Minibinder replacements against a bacterial predicted RNA-binding protein with a PUA-like domain

Target sequence: MNYWLMKSEPDVYSWDDLVRDKKTVWEGVRNYQARNNLKAMKKGDLAFFYHSNEGKAIVGIAKIVKEHYPDPTDNEWSVVDISPDKKLKTPITLAQIKSDKRLTDMALVRVSRLSVQPVKKEEFDMVIALSEGK

Starting binder, 71 residues: EERRRRERIARHMKALAAYLRELAKYIRQGRELAEEGDEEEMREFRQDLREFLLAFGRFLRRMARELRELQ

Predicted starting complex, target first:
Amino acid sequence: MNYWLMKSEPDVYSWDDLVRDKKTVWEGVRNYQARNNLKAMKKGDLAFFYHSNEGKAIVGIAKIVKEHYPDPTDNEWSVVDISPDKKLKTPITLAQIKSDKRLTDMALVRVSRLSVQPVKKEEFDMVIALSEGK
Amino acid sequence: EERRRRERIARHMKALAAYLRELAKYIRQGRELAEEGDEEEMREFRQDLREFLLAFGRFLRRMARELRELQ
Repeated sequence: MNYWLMKSEPDVYSWDDLVRDKKTVWEGVRNYQARNNLKAMKKGDLAFFYHSNEGKAIVGIAKIVKEHYPDPTDNEWSVVDISPDKKLKTPITLAQIKSDKRLTDMALVRVSRLSVQPVKKEEFDMVIALSEGK
Repeated sequence: EERRRRERIARHMKALAAYLRELAKYIRQGRELAEEGDEEEMREFRQDLREFLLAFGRFLRRMARELRELQ
């Protein structure tokens, strides 16, 4: 099982929108590194849902429910389908992650432009523990 | 026929919007890197931007051709 982080602008598509929709096509990716990460996802993988721009926080966990397929609007690009898995008990901000030495190597900190990123299992578990007050 | 034509145009506009949103992200990232980025971050940014612009150019040419075919 692999772990990921996926960035969304909350004014465009928020965690609450995903919960309402129950499943969505993760579309609009136009960066080759992010596309390659989508292609590496497996059904059942977990991904942090990250609100970018003004929210700048991890707010929930999504699950990959359909592996990559061509973007119907442009076959050069790929999409996956995701569903909500679990809302974090408390959102974990980018600032909190930057201030925690255990998490400073996260791709979220190192490669801020990358909208779909790998997350190490230990990083994933630590963020969840932080959200739960541990 | 007209419905299929509208659907193809809508798909092109949606794809165009996705490219434009990504371009806006590059513009914001470029501003940030000009203030705080180091040489390696700038090199990686320029490479990513180059690859993106090439893909966008291919898309624009394909869209223009397909729109002409709908006339």

The site on this PUA-like domain protein is mostly loops. Target R30, N31 and Y32 meet the binder along with an acidic and aromatic stretch (T73, D74, E76, W77) and a basic residue, R113. Binder helix 1 sets A18, Y19 and E22 against target R30, while helix 2 pairs R58 and R62 with the acidic stretch and E44 and D48 with target R113.

All structures and outcomes here are a prediction model's reading of the interface, and none is measured. Each mutant is built on the running best and compared with it.

1. A15G removes a helix 1 methyl group that rests on target T73. The calculation favors the mutant, which becomes the running best. G15 only grazes target R30 and T73, but binder R11 now meets target P72 and T73, and binder F59 meets D74. Binder R28 and E44 lose their salt bridges, and A55 leaves target Y32. The smaller residue may let the helix settle closer to the T73 loop.

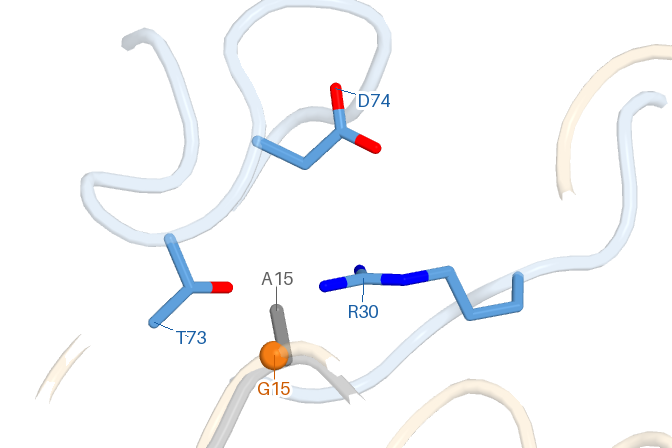
A15G beside target R30, T73 and D74, with the old side chain gray, the new residue orange and the target blue. Only one of the repeated predictions is pictured each time, with dashes for its possible hydrogen bonds; only those that persist from model to model count as bonds in the text.

2. E22D shortens a helix 1 acid lying against target R30. Predicted binding is about the same, and the running best stands. D22 still touches R30, binder E44 regains its salt bridge to target R113, and binder Y19 loses packing with target D74 and W77. Either acid length appears acceptable.

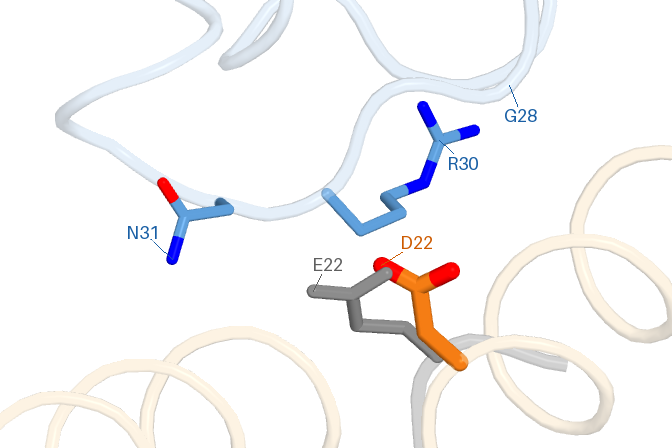
E22D with target G28, R30 and N31.

3. Y19M/E22L/R58M alters both helices. Binder Y19 hydrogen-bonds to target D74 and W77 and, like E22, contacts R30; binder R58 hydrogen-bonds to target Y32 and pairs with E76. By the model, the mutant is far less likely to bind, and it is dropped. It cannot be placed reliably on the target. Removing so many polar groups is a plausible cause, but no single replacement can be blamed.

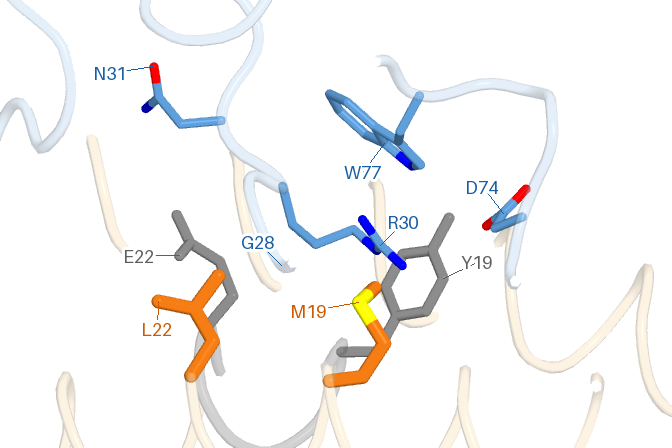
Y19M and E22L near target R30, D74 and W77.

4. Y19W enlarges the helix 1 ring that sits among target R30, D74 and W77. This is predicted to destabilize the complex greatly, so Y19 stays. W19 hydrogen-bonds to D74 but not to W77, while binder A18 loses target R30 and binder R58 its salt bridge to E76. A tyrosine hydroxyl can both donate and accept hydrogen bonds, a role the bulkier indole probably cannot fill.

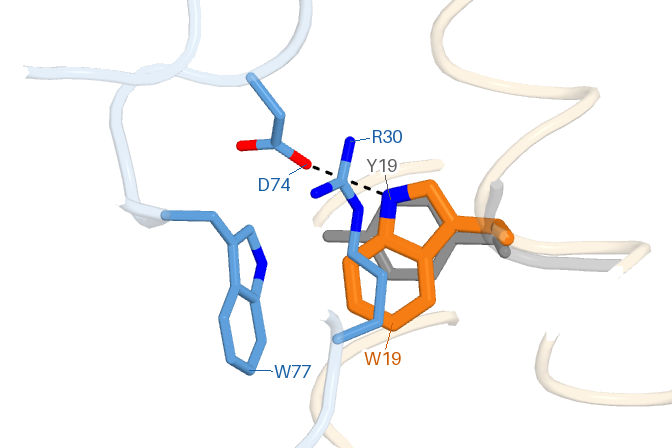
Y19W among target R30, D74 and W77.

5. A18I puts a branched side chain where helix 1 touches target R30. The mutant is more likely to bind, by the model, and is carried forward. I18 covers target G28 as well as R30. Binder R21, K25 and F45 gain contact with target V12, E9 and R113, respectively, though Y19 loses packing with target W77. Isoleucine seems to fill space that alanine leaves open.

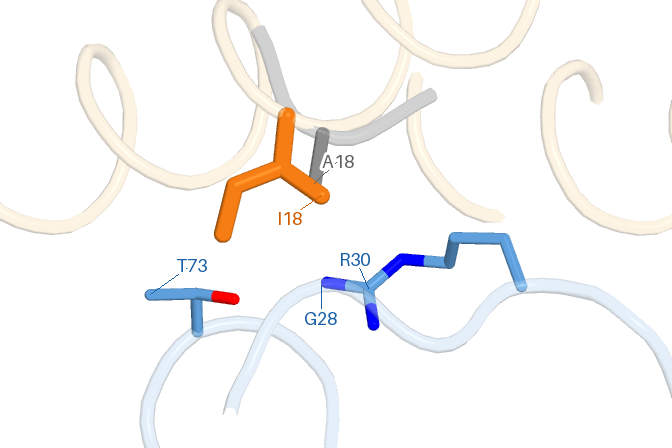
A18I with target G28, R30 and T73.

6. F52L replaces a helix 2 ring that leans on target R30. The calculation shows no clear preference, and F52 is retained. L52 hardly reaches R30, suggesting that this ring contact contributes little by itself.

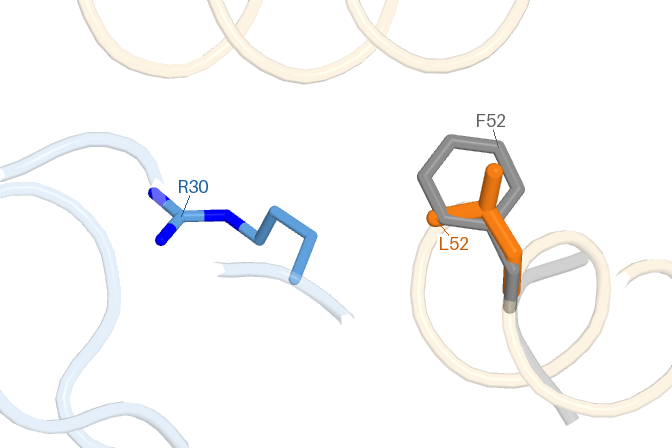
F52L beside target R30.

7. Y26F/F52M/R62F changes binder Y26, loosely adjacent to target R30, N31 and R113; F52, against R30; and R62, salt-bridged to target D74. The combination is disfavored by the calculation and set aside. F26 and M52 make only glancing contact, and F62 has no lasting partner. The lost charge pair is a reasonable suspect, although the missing Y26 hydroxyl or the methionine could also matter.

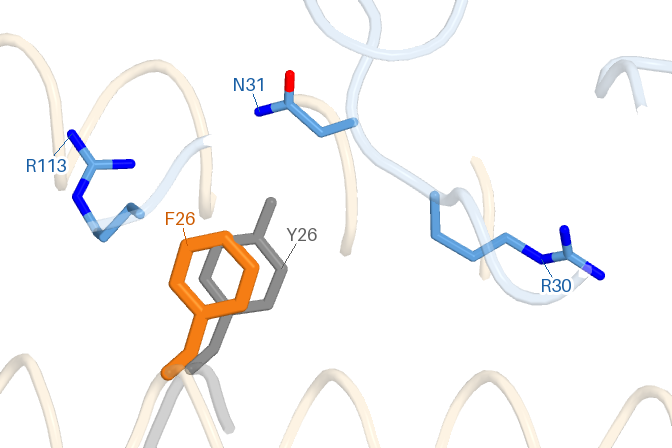
Y26F with target R30, N31 and R113.

8. M42L/E44G/F45N reworks the early part of helix 2, where M42 has no consistent target contact, E44 skims target R113 and F45 lies against it. The set is predicted to stabilize the complex and becomes the running best. L42 remains uninvolved, and G44 and N45 only brush R113. Elsewhere, binder Y26 gains hydrogen bonds to target N31 and the R30 backbone, and binder E22 reaches target G28. The binder may be seating differently, with the credit belonging to the set as a whole.

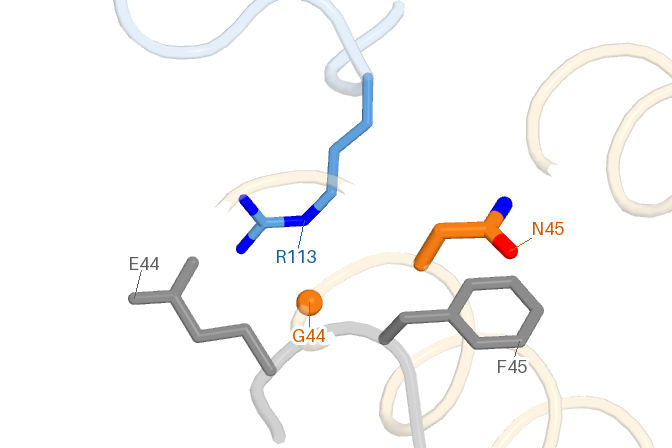
F45N and E44G beside target R113.

9. G44A adds a methyl group to a helix 2 position at the fringe of target R113. The model finds binding about equally likely, so G44 remains. A44 rests against R113, but binder E41 loses its contact with target V111 and its hydrogen bonds to S112. Gain and loss may cancel.

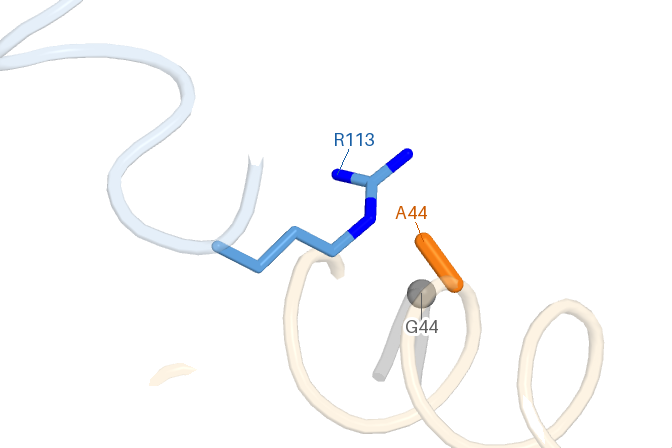
G44A next to target R113.

10. R21L removes a helix 1 charge in faint contact with target V12. Predicted stability is essentially unchanged, and the replacement is not kept. L21 makes no persistent contact, consistent with a peripheral position.

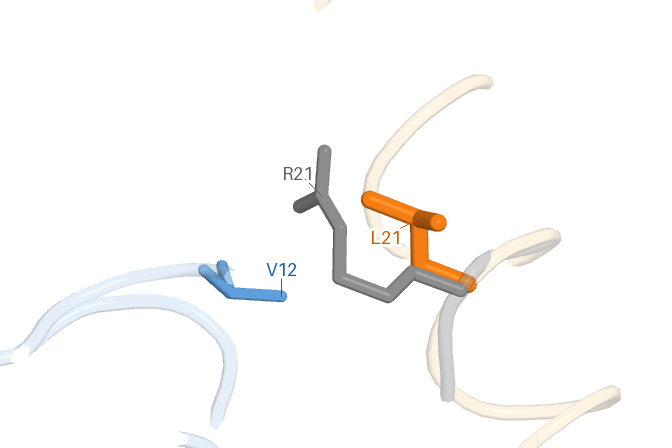
R21L near target V12.

11. K14R exchanges the helix 1 base that pairs with target E27 and touches T73. The calculation is indifferent, leaving K14 in place. R14 preserves both interactions, so either long, positive side chain appears to serve in this setting.

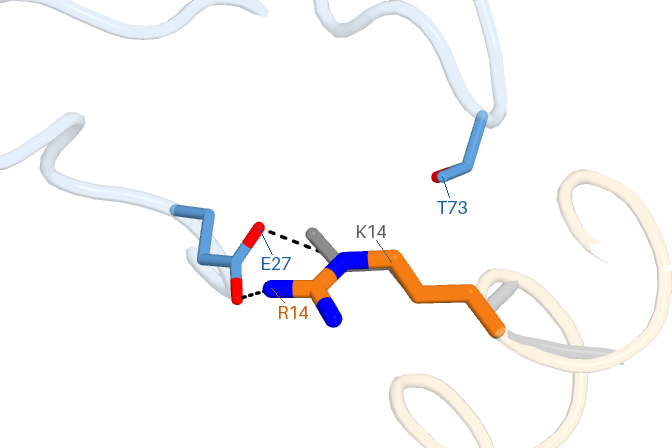
K14R with target E27 and T73.

12. A55L enlarges a small helix 2 residue facing target W77. It is strongly disfavored by the calculation and discarded. L55 touches both target Y32 and W77, but binder R58 loses its hydrogen bond to Y32, and binder E41 its packing with target R113. The added bulk probably props the helix away from neighboring partners, despite making more contact locally.

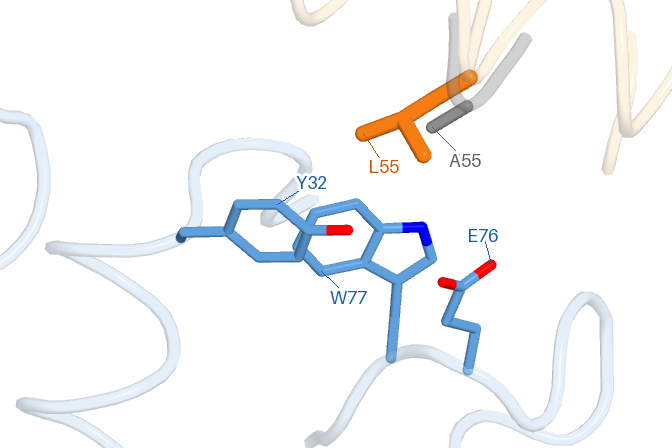
A55L among target Y32, E76 and W77.

13. I18R/E22D/Q29K changes helix 1, where I18 and E22 cover target G28 and R30, and Q29 hydrogen-bonds to the target R113 backbone. By the model this mutant is less likely to bind, and the running best holds. R18 forms salt bridges with target E27 and D71 and a hydrogen bond to T73, yet lies close to positive R30. K29 bonds to the target S112 backbone but approaches K7. D22 bonds to the R30 backbone, and binder A55 loses target W77. Charge repulsion may outweigh the new bonds, though neither basic replacement is tested alone.

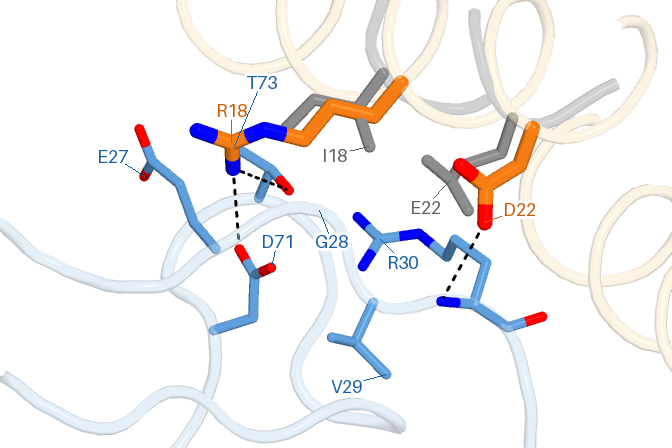
I18R and E22D near target E27, G28, R30, D71 and T73.

14. E41N shortens and neutralizes a helix 2 acid that touches target V111, hydrogen-bonds to S112 and R113, and forms a salt bridge with R113. Computed binding stays level, and E41 is kept. N41 still touches V111 and hydrogen-bonds to R113 and the target R110 and S112 backbones. These bonds apparently compensate for the lost charge pair.

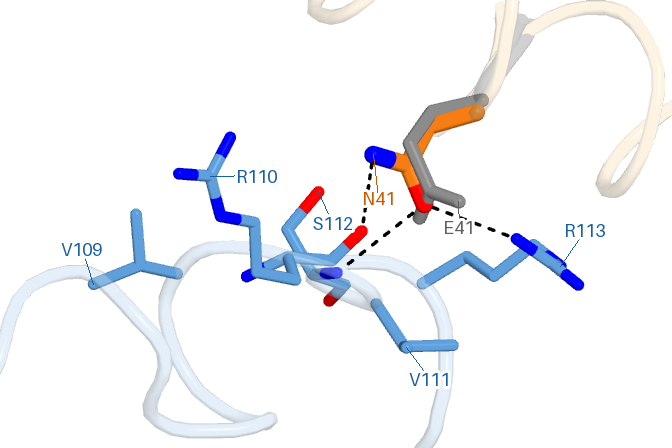
E41N along target V109 to R113.

15. Y19M/E22K/E41Y replaces the binder's hydrogen-bonding partner for target D74 and W77, its acid over G28 and R30, and its acid at the V111 to R113 loop. A large destabilization of the complex is predicted, and none of these is adopted. M19 and K22 touch R30, and Y41 touches S112 and R113, all without hydrogen bonds. Binder Y26 also loses its bond to the R30 backbone. Lost polar anchoring, perhaps with the cost of lysine beside arginine, could account for the drop.

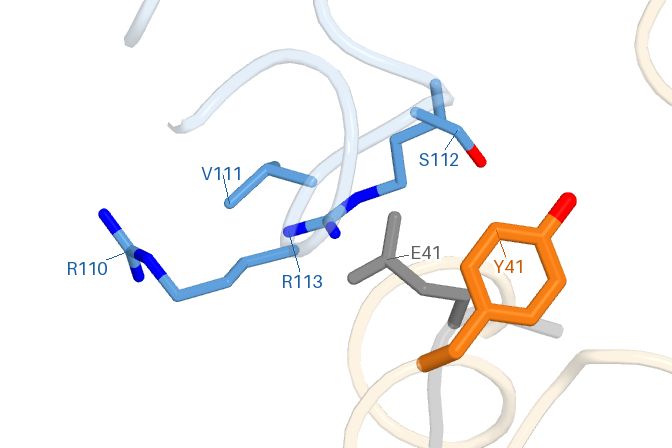
E41Y along target R110 to R113.

16. D48Y replaces a helix 2 acid that hydrogen-bonds to target N31 and pairs with R113. The model makes this mutant far less likely to bind, so D48 stays. Y48 merely skirts target N31, Q33, V111 and L114. Binder Y26 and Q29 lose hydrogen bonds to the target backbone, and binder E41 leaves V111. A short carboxylate seems to link N31 and R113 in a way a large neutral ring cannot.

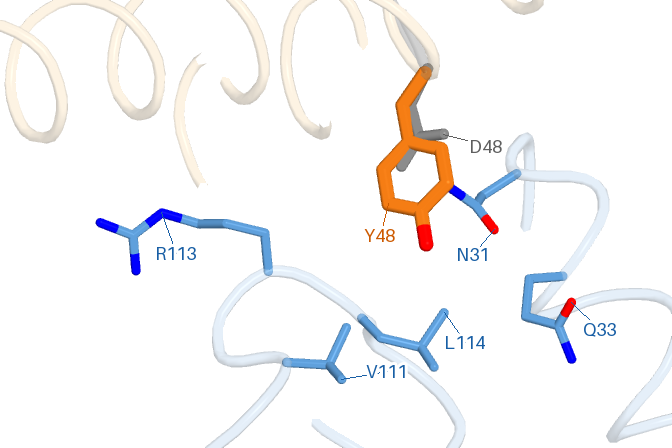
D48Y with target N31, Q33, V111, R113 and L114.

17. K14R/Y26F/F52Y changes binder K14, paired with target E27; Y26, hydrogen-bonded to target N31 and the R30 backbone; and F52, against R30. The calculation disfavors the mutant, and it is not kept. R14 touches target T73 without the salt bridge, F26 loses the hydrogen bonds, and Y52 still meets R30. Since K14R alone is neutral, the missing hydroxyl at 26 is a likely contributor, but it is not isolated.

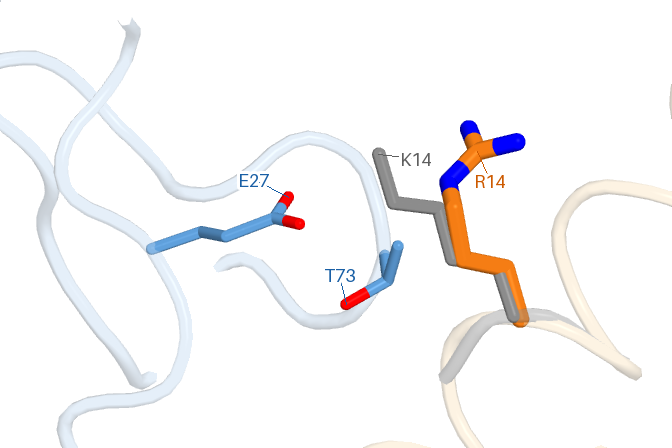
K14R beside target E27 and T73.

The overall best is mutant 8, carrying A15G/A18I/M42L/E44G/F45N. By the model it is far more likely to bind than the start, and its interface is predicted with confidence.

Final sequence: EERRRRERIARHMKGLAIYLRELAKYIRQGRELAEEGDEEELRGNRQDLREFLLAFGRFLRRMARELRELQ

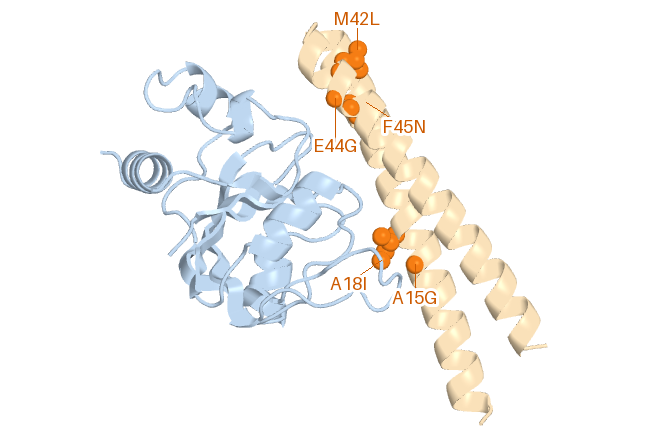
The final complex, with the target pale blue, the binder pale orange and side chains that differ from the start as orange spheres.

Against this target, the predictions favor well-fitted polar anchors with closely sized packing around them. The clearest preferences on the binder are tyrosine at 19 for target D74 and W77, aspartate at 48 for target N31 and R113, and a small residue at 55 facing W77. Glycine at 15 and isoleucine at 18, over target G28 and R30, are each preferred to alanine. Evidence from combined replacements also supports keeping binder Y26 for target R30 and N31, R58 and R62 for the acidic D74/E76 loop, and L42/G44/N45 as a group.

The calculation tolerates either lysine or arginine at binder position 14, either acid at 22, asparagine at 41, alanine at 44, and leucine at 21 or 52. It argues against extra bulk at 19, 48 and 55, against trading polar anchors for hydrophobic groups and, less certainly, against placing positive charge beside target R30 or K7.